# Side-chain substitutions in a minibinder against a cupin domain

An aspartate on a short helix stood out in the binding site, because the starting binder met it with a packed alanine, an oppositely charged lysine and a like-charged glutamate all at once. The target was a cupin type-2 domain-containing protein from Alphaproteobacteria, and the binder was a 63-residue miniprotein that engaged it through two helices and a C-terminal tail. All structures and effects on binding were computed, and none was measured.

Target sequence: MPKLDLSQIPFVGGSSYPGKLAEATAGRFVQRLGDADGLTQYGVNIVRLEPAGMSSLRHYHMEQDEFAIVLSGTCTLIDDDGEHEMQPGDCAAWPAGEPNGHHLVNKTDAPATFLVVGTRTPTETAYYSDLDMMVKDDADGESFTRKDGSPLTADQIGDDG

Starting binder sequence: LSEFLDGLTDEQRAYVLKMAQESADAIAEQGSDPDKAFTAQVKAEARKIKANGGHIIISDYHY

Co-folded model of the target and the binder:
Amino acid sequence: MPKLDLSQIPFVGGSSYPGKLAEATAGRFVQRLGDADGLTQYGVNIVRLEPAGMSSLRHYHMEQDEFAIVLSGTCTLIDDDGEHEMQPGDCAAWPAGEPNGHHLVNKTDAPATFLVVGTRTPTETAYYSDLDMMVKDDADGESFTRKDGSPLTADQIGDDG
Amino acid sequence: LSEFLDGLTDEQRAYVLKMAQESADAIAEQGSDPDKAFTAQVKAEARKIKANGGHIIISDYHY
């Protein structure tokens, strides 16, 4: 049915970040709107950030565009140019290949939500701005490495097990 | 349900079922029908994989 019933689409936590880096998305929950109605060419998601929550580790995409609009509460956009407060109705966009690492954080004591749209491509490379990490996603799957292509270290991911 | 899983590899099937269970668990905590959410998520994840040449799309969730 073209009209979505958002009450039937769960907010789901978690990430694919390796080891202890997955803690970066504690307090982030995603409601996958586009997928629920069968869209496949791009993601359209509502993200909820609990207090202190982050949308991701700060990063930029090589092949995929991103767009965001705040729906409720207050987010802080952090990028290479600093911190920018975002109120409901405020928008941001990041073209593929622009090396301005970005993420949204919730610095308030109340939940915040934003809608994000991201394109999908057969391959992708993303670079993380605050640590020595990159990710490649291709036909062989997703791989996280240091920016020189070498494996992440135990200190970075805390792999005790 | 099984027709949406047809043609998937074991790895793809495991991913789809994992995501469906996570959706079911999350919606149950929100007071809604976990079986309905499970089924909806199986359909969505399988369609997405098939439309993208068998590739699991994860980049728009956690980058």

Binder helix 1 lay against target Gln8, Ile9, Pro10 and Val12, while helix 2 covered the aspartate, Asp35, along with target Gly38 and Thr40. The tail ran past target Arg120 toward the strands bearing His59 and His61. Each candidate was made from, and compared with, the incumbent, meaning the best design so far.

## 1. p.Tyr63Phe

The substitution p.Tyr63Phe left predicted affinity about the same and was not kept. The binder's terminal tyrosine had packed against target His59, His61 and Val135, with backbone hydrogen bonds to Ser56 and His59. Phenylalanine, lacking the hydroxyl, lay instead against target Glu66, Phe114 and Val116, while binder His62 gained contacts with target Glu142 and Phe144. The two arrangements appeared comparable in value.

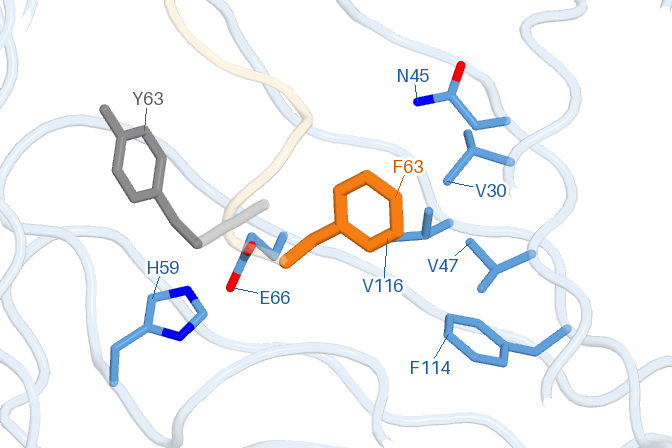
Close-up of p.Tyr63Phe with the old binder laid onto the new pose, showing the old side chain in gray, the new in orange, and target residues including Glu66, Phe114 and Val116 in blue. Here and below, any dashes link polar atoms that lie close in one sampled model; a bond that most other predictions lack is treated as absent in the text.

## 2. p.Ala44Arg

With p.Ala44Arg, the candidate was predicted to bind far worse. Binder Ala44, in helix 2, had rested against target Asp35, and the variant could not be placed reliably. Although arginine can pair with aspartate, the helix probably approached too closely here to accommodate so long a side chain. Alanine was retained.

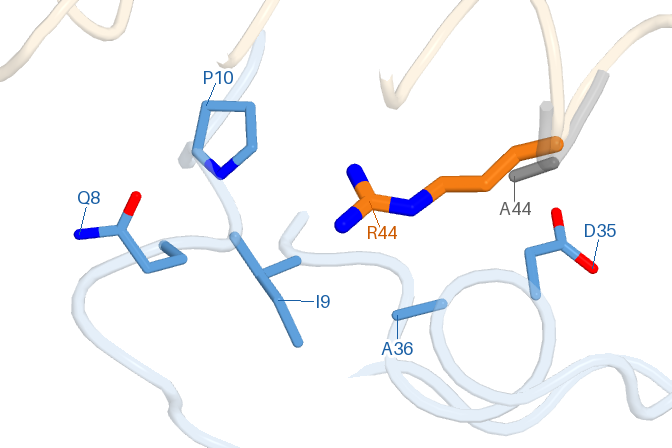
The p.Ala44Arg site, with target Gln8, Ile9, Pro10, Asp35 and Ala36.

## 3. p.Glu22Ser

The p.Glu22Ser candidate roughly matched the incumbent in silico and did not replace it. Both side chains at this helix 1 position only grazed target Val12, so removing the charge presumably mattered little. Elsewhere, binder Asn52 gained a hydrogen bond to the backbone of target Thr40, and binder Tyr63 lost its backbone bond to target His59.

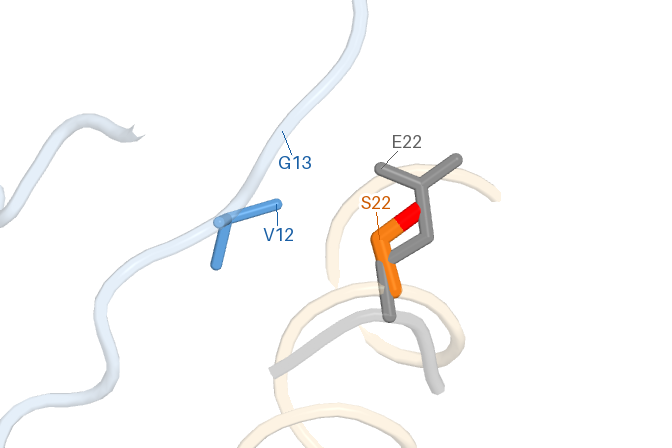
The p.Glu22Ser site, with target Val12 and Gly13.

## 4. p.His55Gln

Predicted binding was essentially unchanged by p.His55Gln. Binder His55, in the tail, had lain at the fringe of target Pro122, Asp138 and Ala139. Glutamine packed against Pro122 and hydrogen-bonded to its backbone, while hydrogen bonds shifted around the binder's C-terminus. The added contacts brought no evident benefit, and histidine stayed.

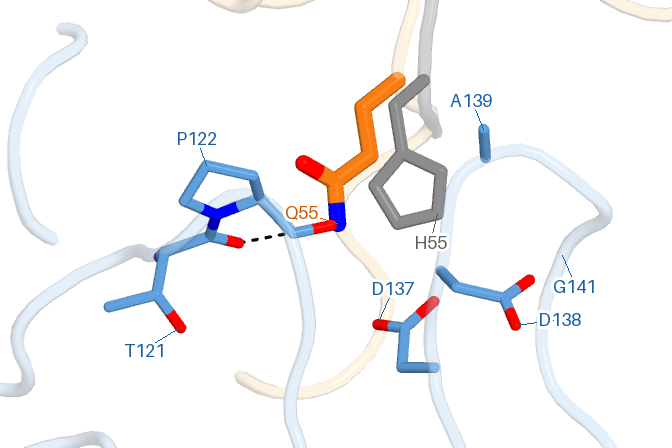
View of p.His55Gln near target Pro122, Asp138 and Ala139.

## 5. p.His62Arg

The p.His62Arg variant was expected to bind about as well as the incumbent and was set aside. Binder His62 had packed against target Ser15 and Ser16, with a hydrogen bond to Ser16 and a backbone bond to Tyr17. Arginine merely brushed that loop, and binder Tyr63 lost its backbone bonds to target Ser56 and His59. These interactions seemed to be dispensable.

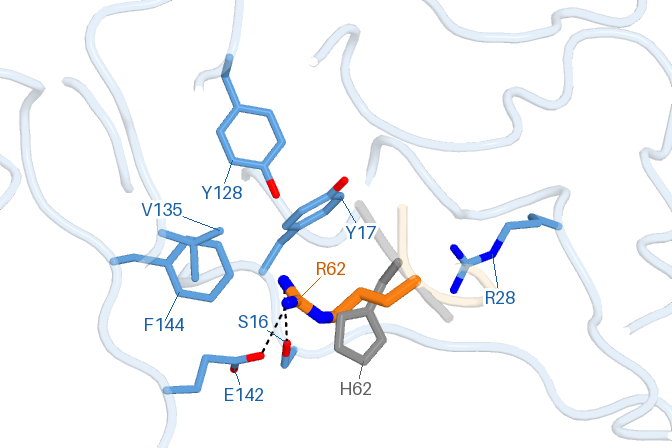
View of p.His62Arg among target Ser16, Tyr17, Arg28 and Glu142.

## 6. p.Glu22Lys

The charge reversal p.Glu22Lys had no appreciable effect on predicted affinity and was not adopted. Lysine, like glutamate, made only marginal contact with target Val12. Together with the serine variant, this suggested that binder position 22 lay outside the working interface.

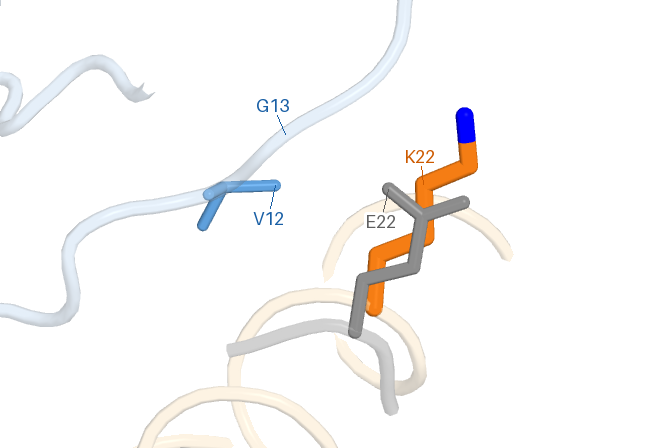
Close-up of p.Glu22Lys beside target Val12 and Gly13.

## 7. p.Ser23Met

The substitution p.Ser23Met was predicted to diminish binding, so serine remained. Binder Ser23, in helix 1, had made only light contact with target Pro10 and Val12, and the variant yielded no dependable complex. Light contact need not mean spare room, and methionine may have been too large for the gap.

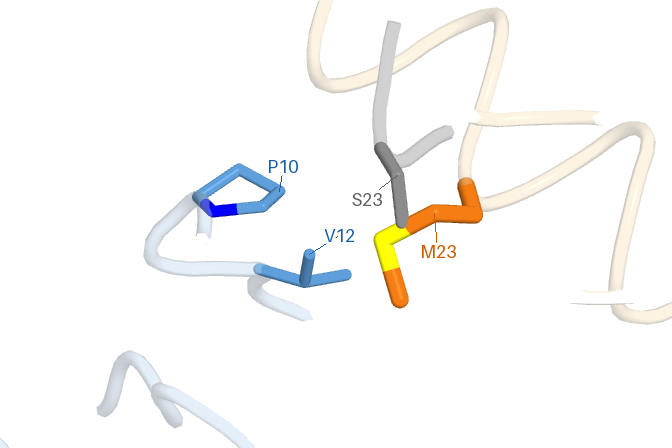
The p.Ser23Met site, with target Pro10 and Val12.

## 8. p.Ser32Ile

The p.Ser32Ile candidate underperformed the incumbent in silico and was dropped. Binder Ser32, in the loop between the helices, had skimmed target Ser7 and Gln8. Isoleucine replaced a small polar group with a branched hydrophobic one, but the binder's placement became uncertain, leaving no contacts to explain the loss.

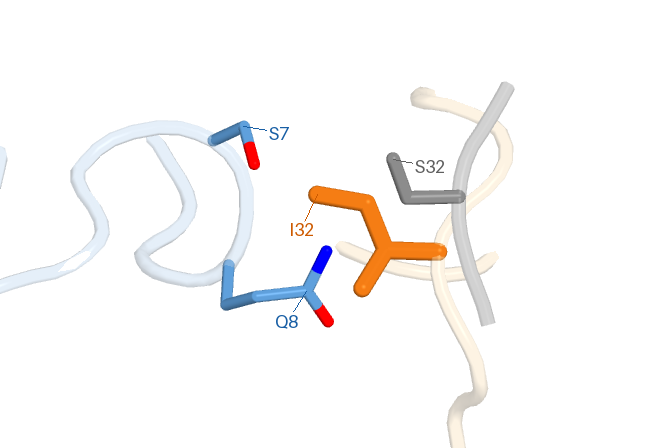
Close-up of p.Ser32Ile beside target Ser7 and Gln8.

## 9. p.Ser23Asp

Predicted affinity was lower with p.Ser23Asp, and the incumbent stood. No trustworthy bound arrangement emerged. Binder Ser23 had bordered the nonpolar target residues Pro10 and Val12, where a carboxylate might be costly to strip of water. Since methionine had also fared poorly, limited space was a plausible shared cause.

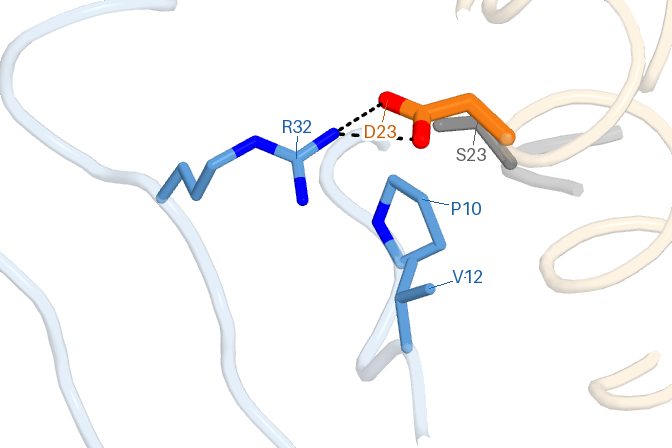
View of p.Ser23Asp near target Pro10, Val12 and Arg32.

## 10. p.Tyr63His

With p.Tyr63His, the design was predicted to bind about equally well, and tyrosine was kept. Histidine preserved the backbone hydrogen bond to target His59 and added a hydrogen bond to target Glu142, but gave up the tyrosine's packing and its bond to target Ser56. The new polar contact may have offset those losses.

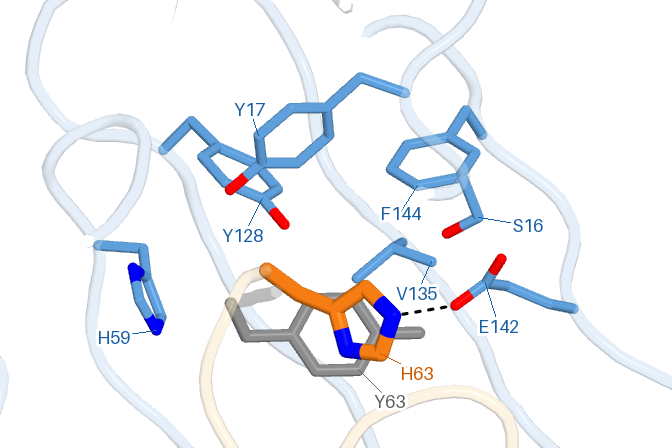
The p.Tyr63His site, with target His59, Val135 and Glu142.

## 11. p.Ala44Gly

The p.Ala44Gly variant was expected to be a weaker binder and was discarded. Glycine removed the methyl group that had touched target Asp35, and the complex could not be modelled with confidence. Lost packing and a more flexible helix 2 could both have contributed. Alanine thus ranked above both a larger and a smaller residue.

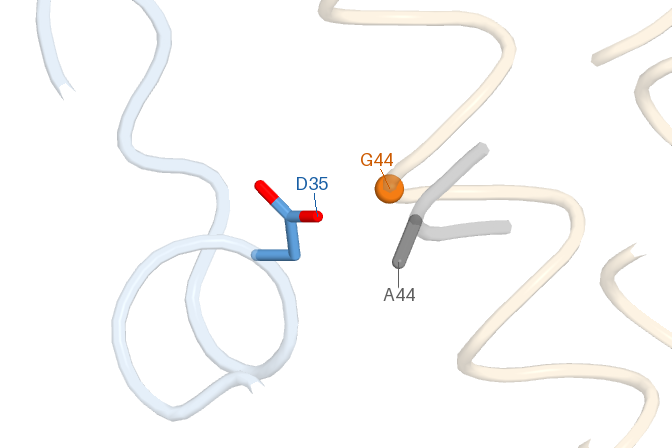
Close-up of p.Ala44Gly beside target Asp35.

## 12. p.Ser23Pro

The substitution p.Ser23Pro was predicted to diminish binding sharply and was rejected. Serine had sat lightly against target Pro10 and Val12, whereas the variant had no well-defined position. Proline lacks the amide hydrogen needed within a helix, so it probably distorted helix 1 in addition to any crowding.

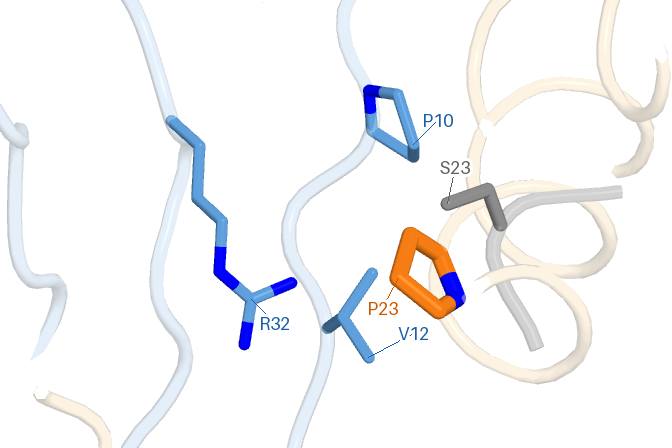
The p.Ser23Pro variant laid onto the earlier design's pose, with target Pro10, Val12 and Arg32.

## 13. p.Tyr63Arg

In silico, p.Tyr63Arg performed on a par with the incumbent, which stayed. Arginine left the tyrosine's contacts around target His59 and formed a salt bridge with target Glu66, hydrogen bonds to Gln64 and the Thr119 backbone, and packing against Val116 and Gly118. The binder's last residue apparently found different partners according to its chemistry, with no clear preference.

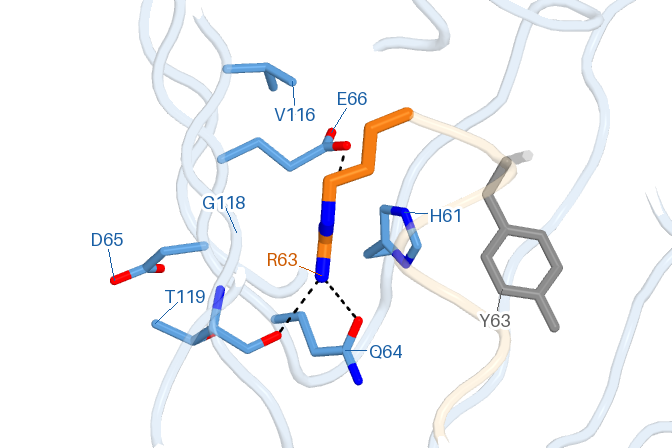
View of p.Tyr63Arg with the old binder laid onto the new pose, showing target Gln64, Glu66, Val116 and Thr119.

## 14. p.Lys36Glu/p.His62Arg

The pair p.Lys36Glu/p.His62Arg left predicted affinity level, and neither substitution was carried forward. Binder position 36, in helix 2, hardly reached target Gln8 with either charge. Binder Arg62 exchanged the histidine's contacts for a salt bridge with target Glu142, packing against His59, a hydrogen bond to Tyr128 and a backbone bond to Ser56. Its different placement in candidate 5 suggested a loosely positioned tail.

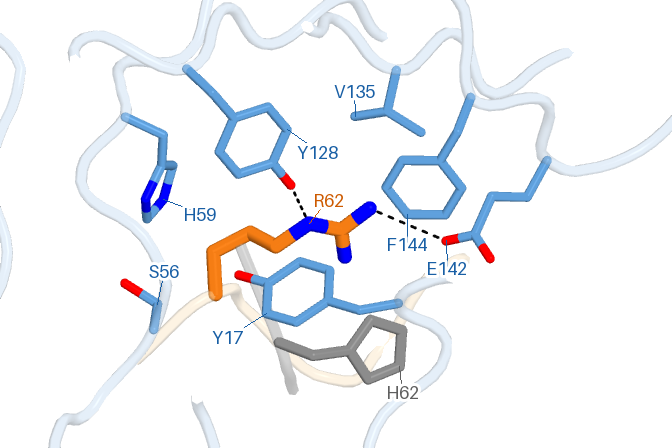
The p.His62Arg site, with target Ser56, His59, Tyr128 and Glu142.

## 15. p.Gln30Tyr

Predicted affinity was much lower with p.Gln30Tyr, so glutamine was retained. Binder Gln30, late in helix 1, had made glancing contact with target Pro10 and Phe11. An aromatic ring might seem suited to those neighbours, but no reliable binding mode was found. The rigid, bulky side chain possibly held the helix away from the target loop.

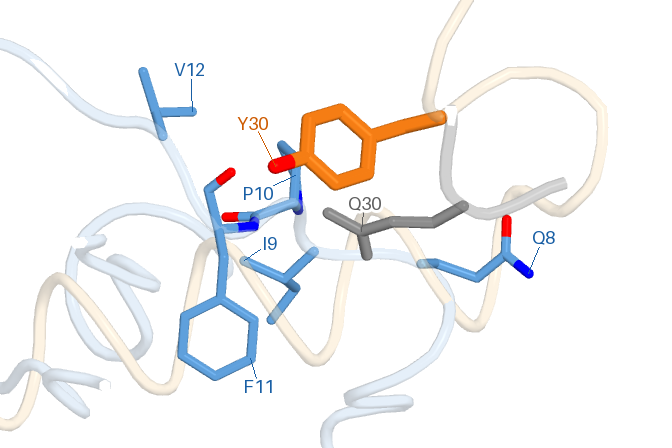
The p.Gln30Tyr variant laid onto the earlier design's pose, with target Pro10, Phe11 and Val12.

## 16. p.Ile27Ala

The p.Ile27Ala candidate was predicted to bind far better and became the incumbent. Binder Ile27, in helix 1, had packed against target Gln8, Ile9 and Pro10, whereas alanine touched only Pro10. In return, binder Gln30 settled against target Pro10 and Phe11, and binder Gln41 formed a hydrogen bond with target Asp35. Isoleucine had probably acted as a wedge, and trimming it let both helices sit more closely.

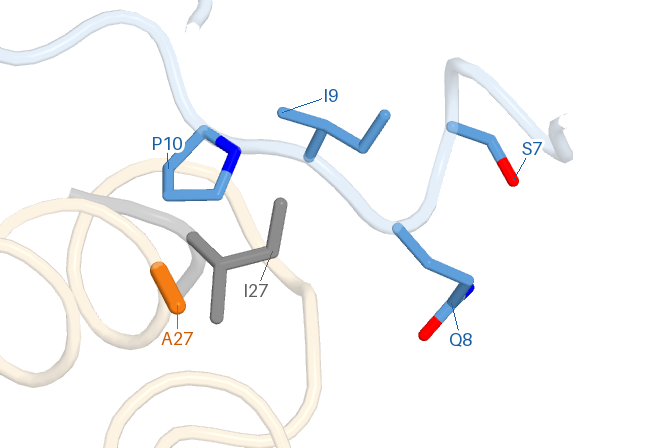
Close-up of p.Ile27Ala beside target Ser7, Gln8, Ile9 and Pro10.

## 17. p.Ala40Val/p.Ser59Glu

Added to the Ala27 design, p.Ala40Val/p.Ser59Glu was predicted to boost binding, and both substitutions were kept. Neither original residue had contacted the target consistently. Binder Val40, in helix 2, now reached target Ala36, and binder Glu59, in the tail, formed a salt bridge with target Arg120. Binder Ser32, Ala37 and Asp60 also gained packing against target Gln8, Pro10 and Ser15, respectively. Either added hydrophobic contact or charge pairing could have helped, as neither substitution was tested alone.

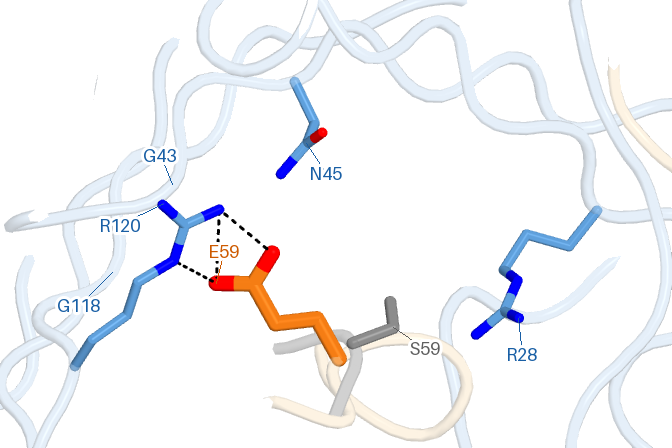
The p.Ser59Glu site, with target Arg28, Asn45 and Arg120.

## 18. p.Ser32Ile

On the incumbent carrying Ala27, Val40 and Glu59, p.Ser32Ile outperformed its parent in silico and was adopted. Serine had contacted only target Gln8, while isoleucine extended across Gln8, Ile9 and Pro10, the patch once covered by binder Ile27. Binder Ala26 and Ala37 lost contact with target Pro10, as did binder Val40 with target Ala36.

The same substitution had lowered predicted affinity in candidate 8. The intervening changes had perhaps made room for a hydrophobic group to reach this patch from the loop, although their separate roles were not resolved.

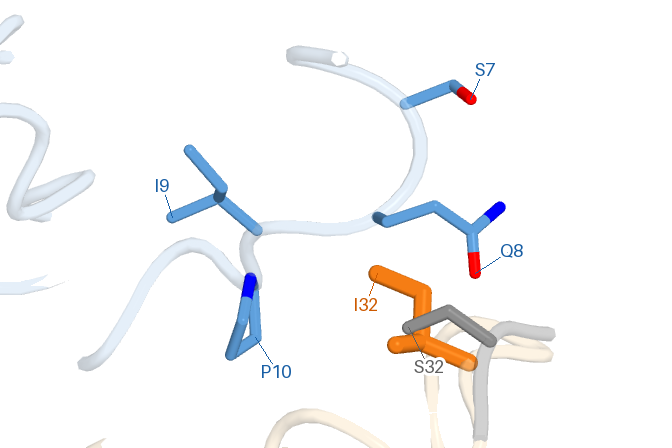
View of p.Ser32Ile near target Ser7, Gln8, Ile9 and Pro10.

## The resulting design and the target's preferences

Candidate 18, carrying p.Ile27Ala/p.Ser32Ile/p.Ala40Val/p.Ser59Glu, was the best overall. It was expected to be a far stronger binder than the starting design, and its interface was modelled with confidence.

Final binder sequence: LSEFLDGLTDEQRAYVLKMAQESADAAAEQGIDPDKAFTVQVKAEARKIKANGGHIIIEDYHY

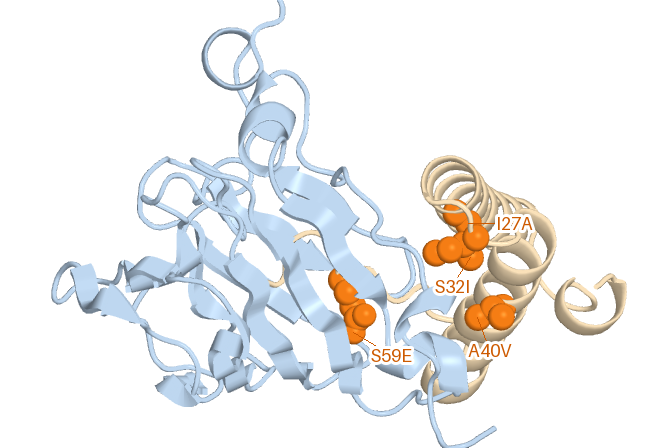
The whole final complex, with the target in pale blue, the binder in pale orange and side chains that differ from the start as orange spheres.

The predictions favored a compact helix 1 face against the target segment from Gln8 to Val12. In the binder, this meant small residues at Ser23, Ala26 and Ala27, a Gln30 able to hydrogen-bond to the backbone of target Phe11, and hydrophobic cover from Ile32, which helped only after the other substitutions were in place. On helix 2 they favored alanine at position 44, against target Asp35, which also received a hydrogen bond from binder Gln41 and a salt bridge from binder Lys48.

In the tail, an acidic Glu59 opposite target Arg120 was favored jointly with Val40 in helix 2. Binder Asp60, Tyr61 and Tyr63 supplied further polar and aromatic contacts in the final model, but the substitutions tried at binder positions 55, 62 and 63 made little difference, as did those at the peripheral positions 22 and 36. The choices to avoid, according to the predictions, lay on the binder's helical faces: methionine, aspartate or proline at 23, isoleucine at 27, tyrosine at 30, and arginine or glycine at 44.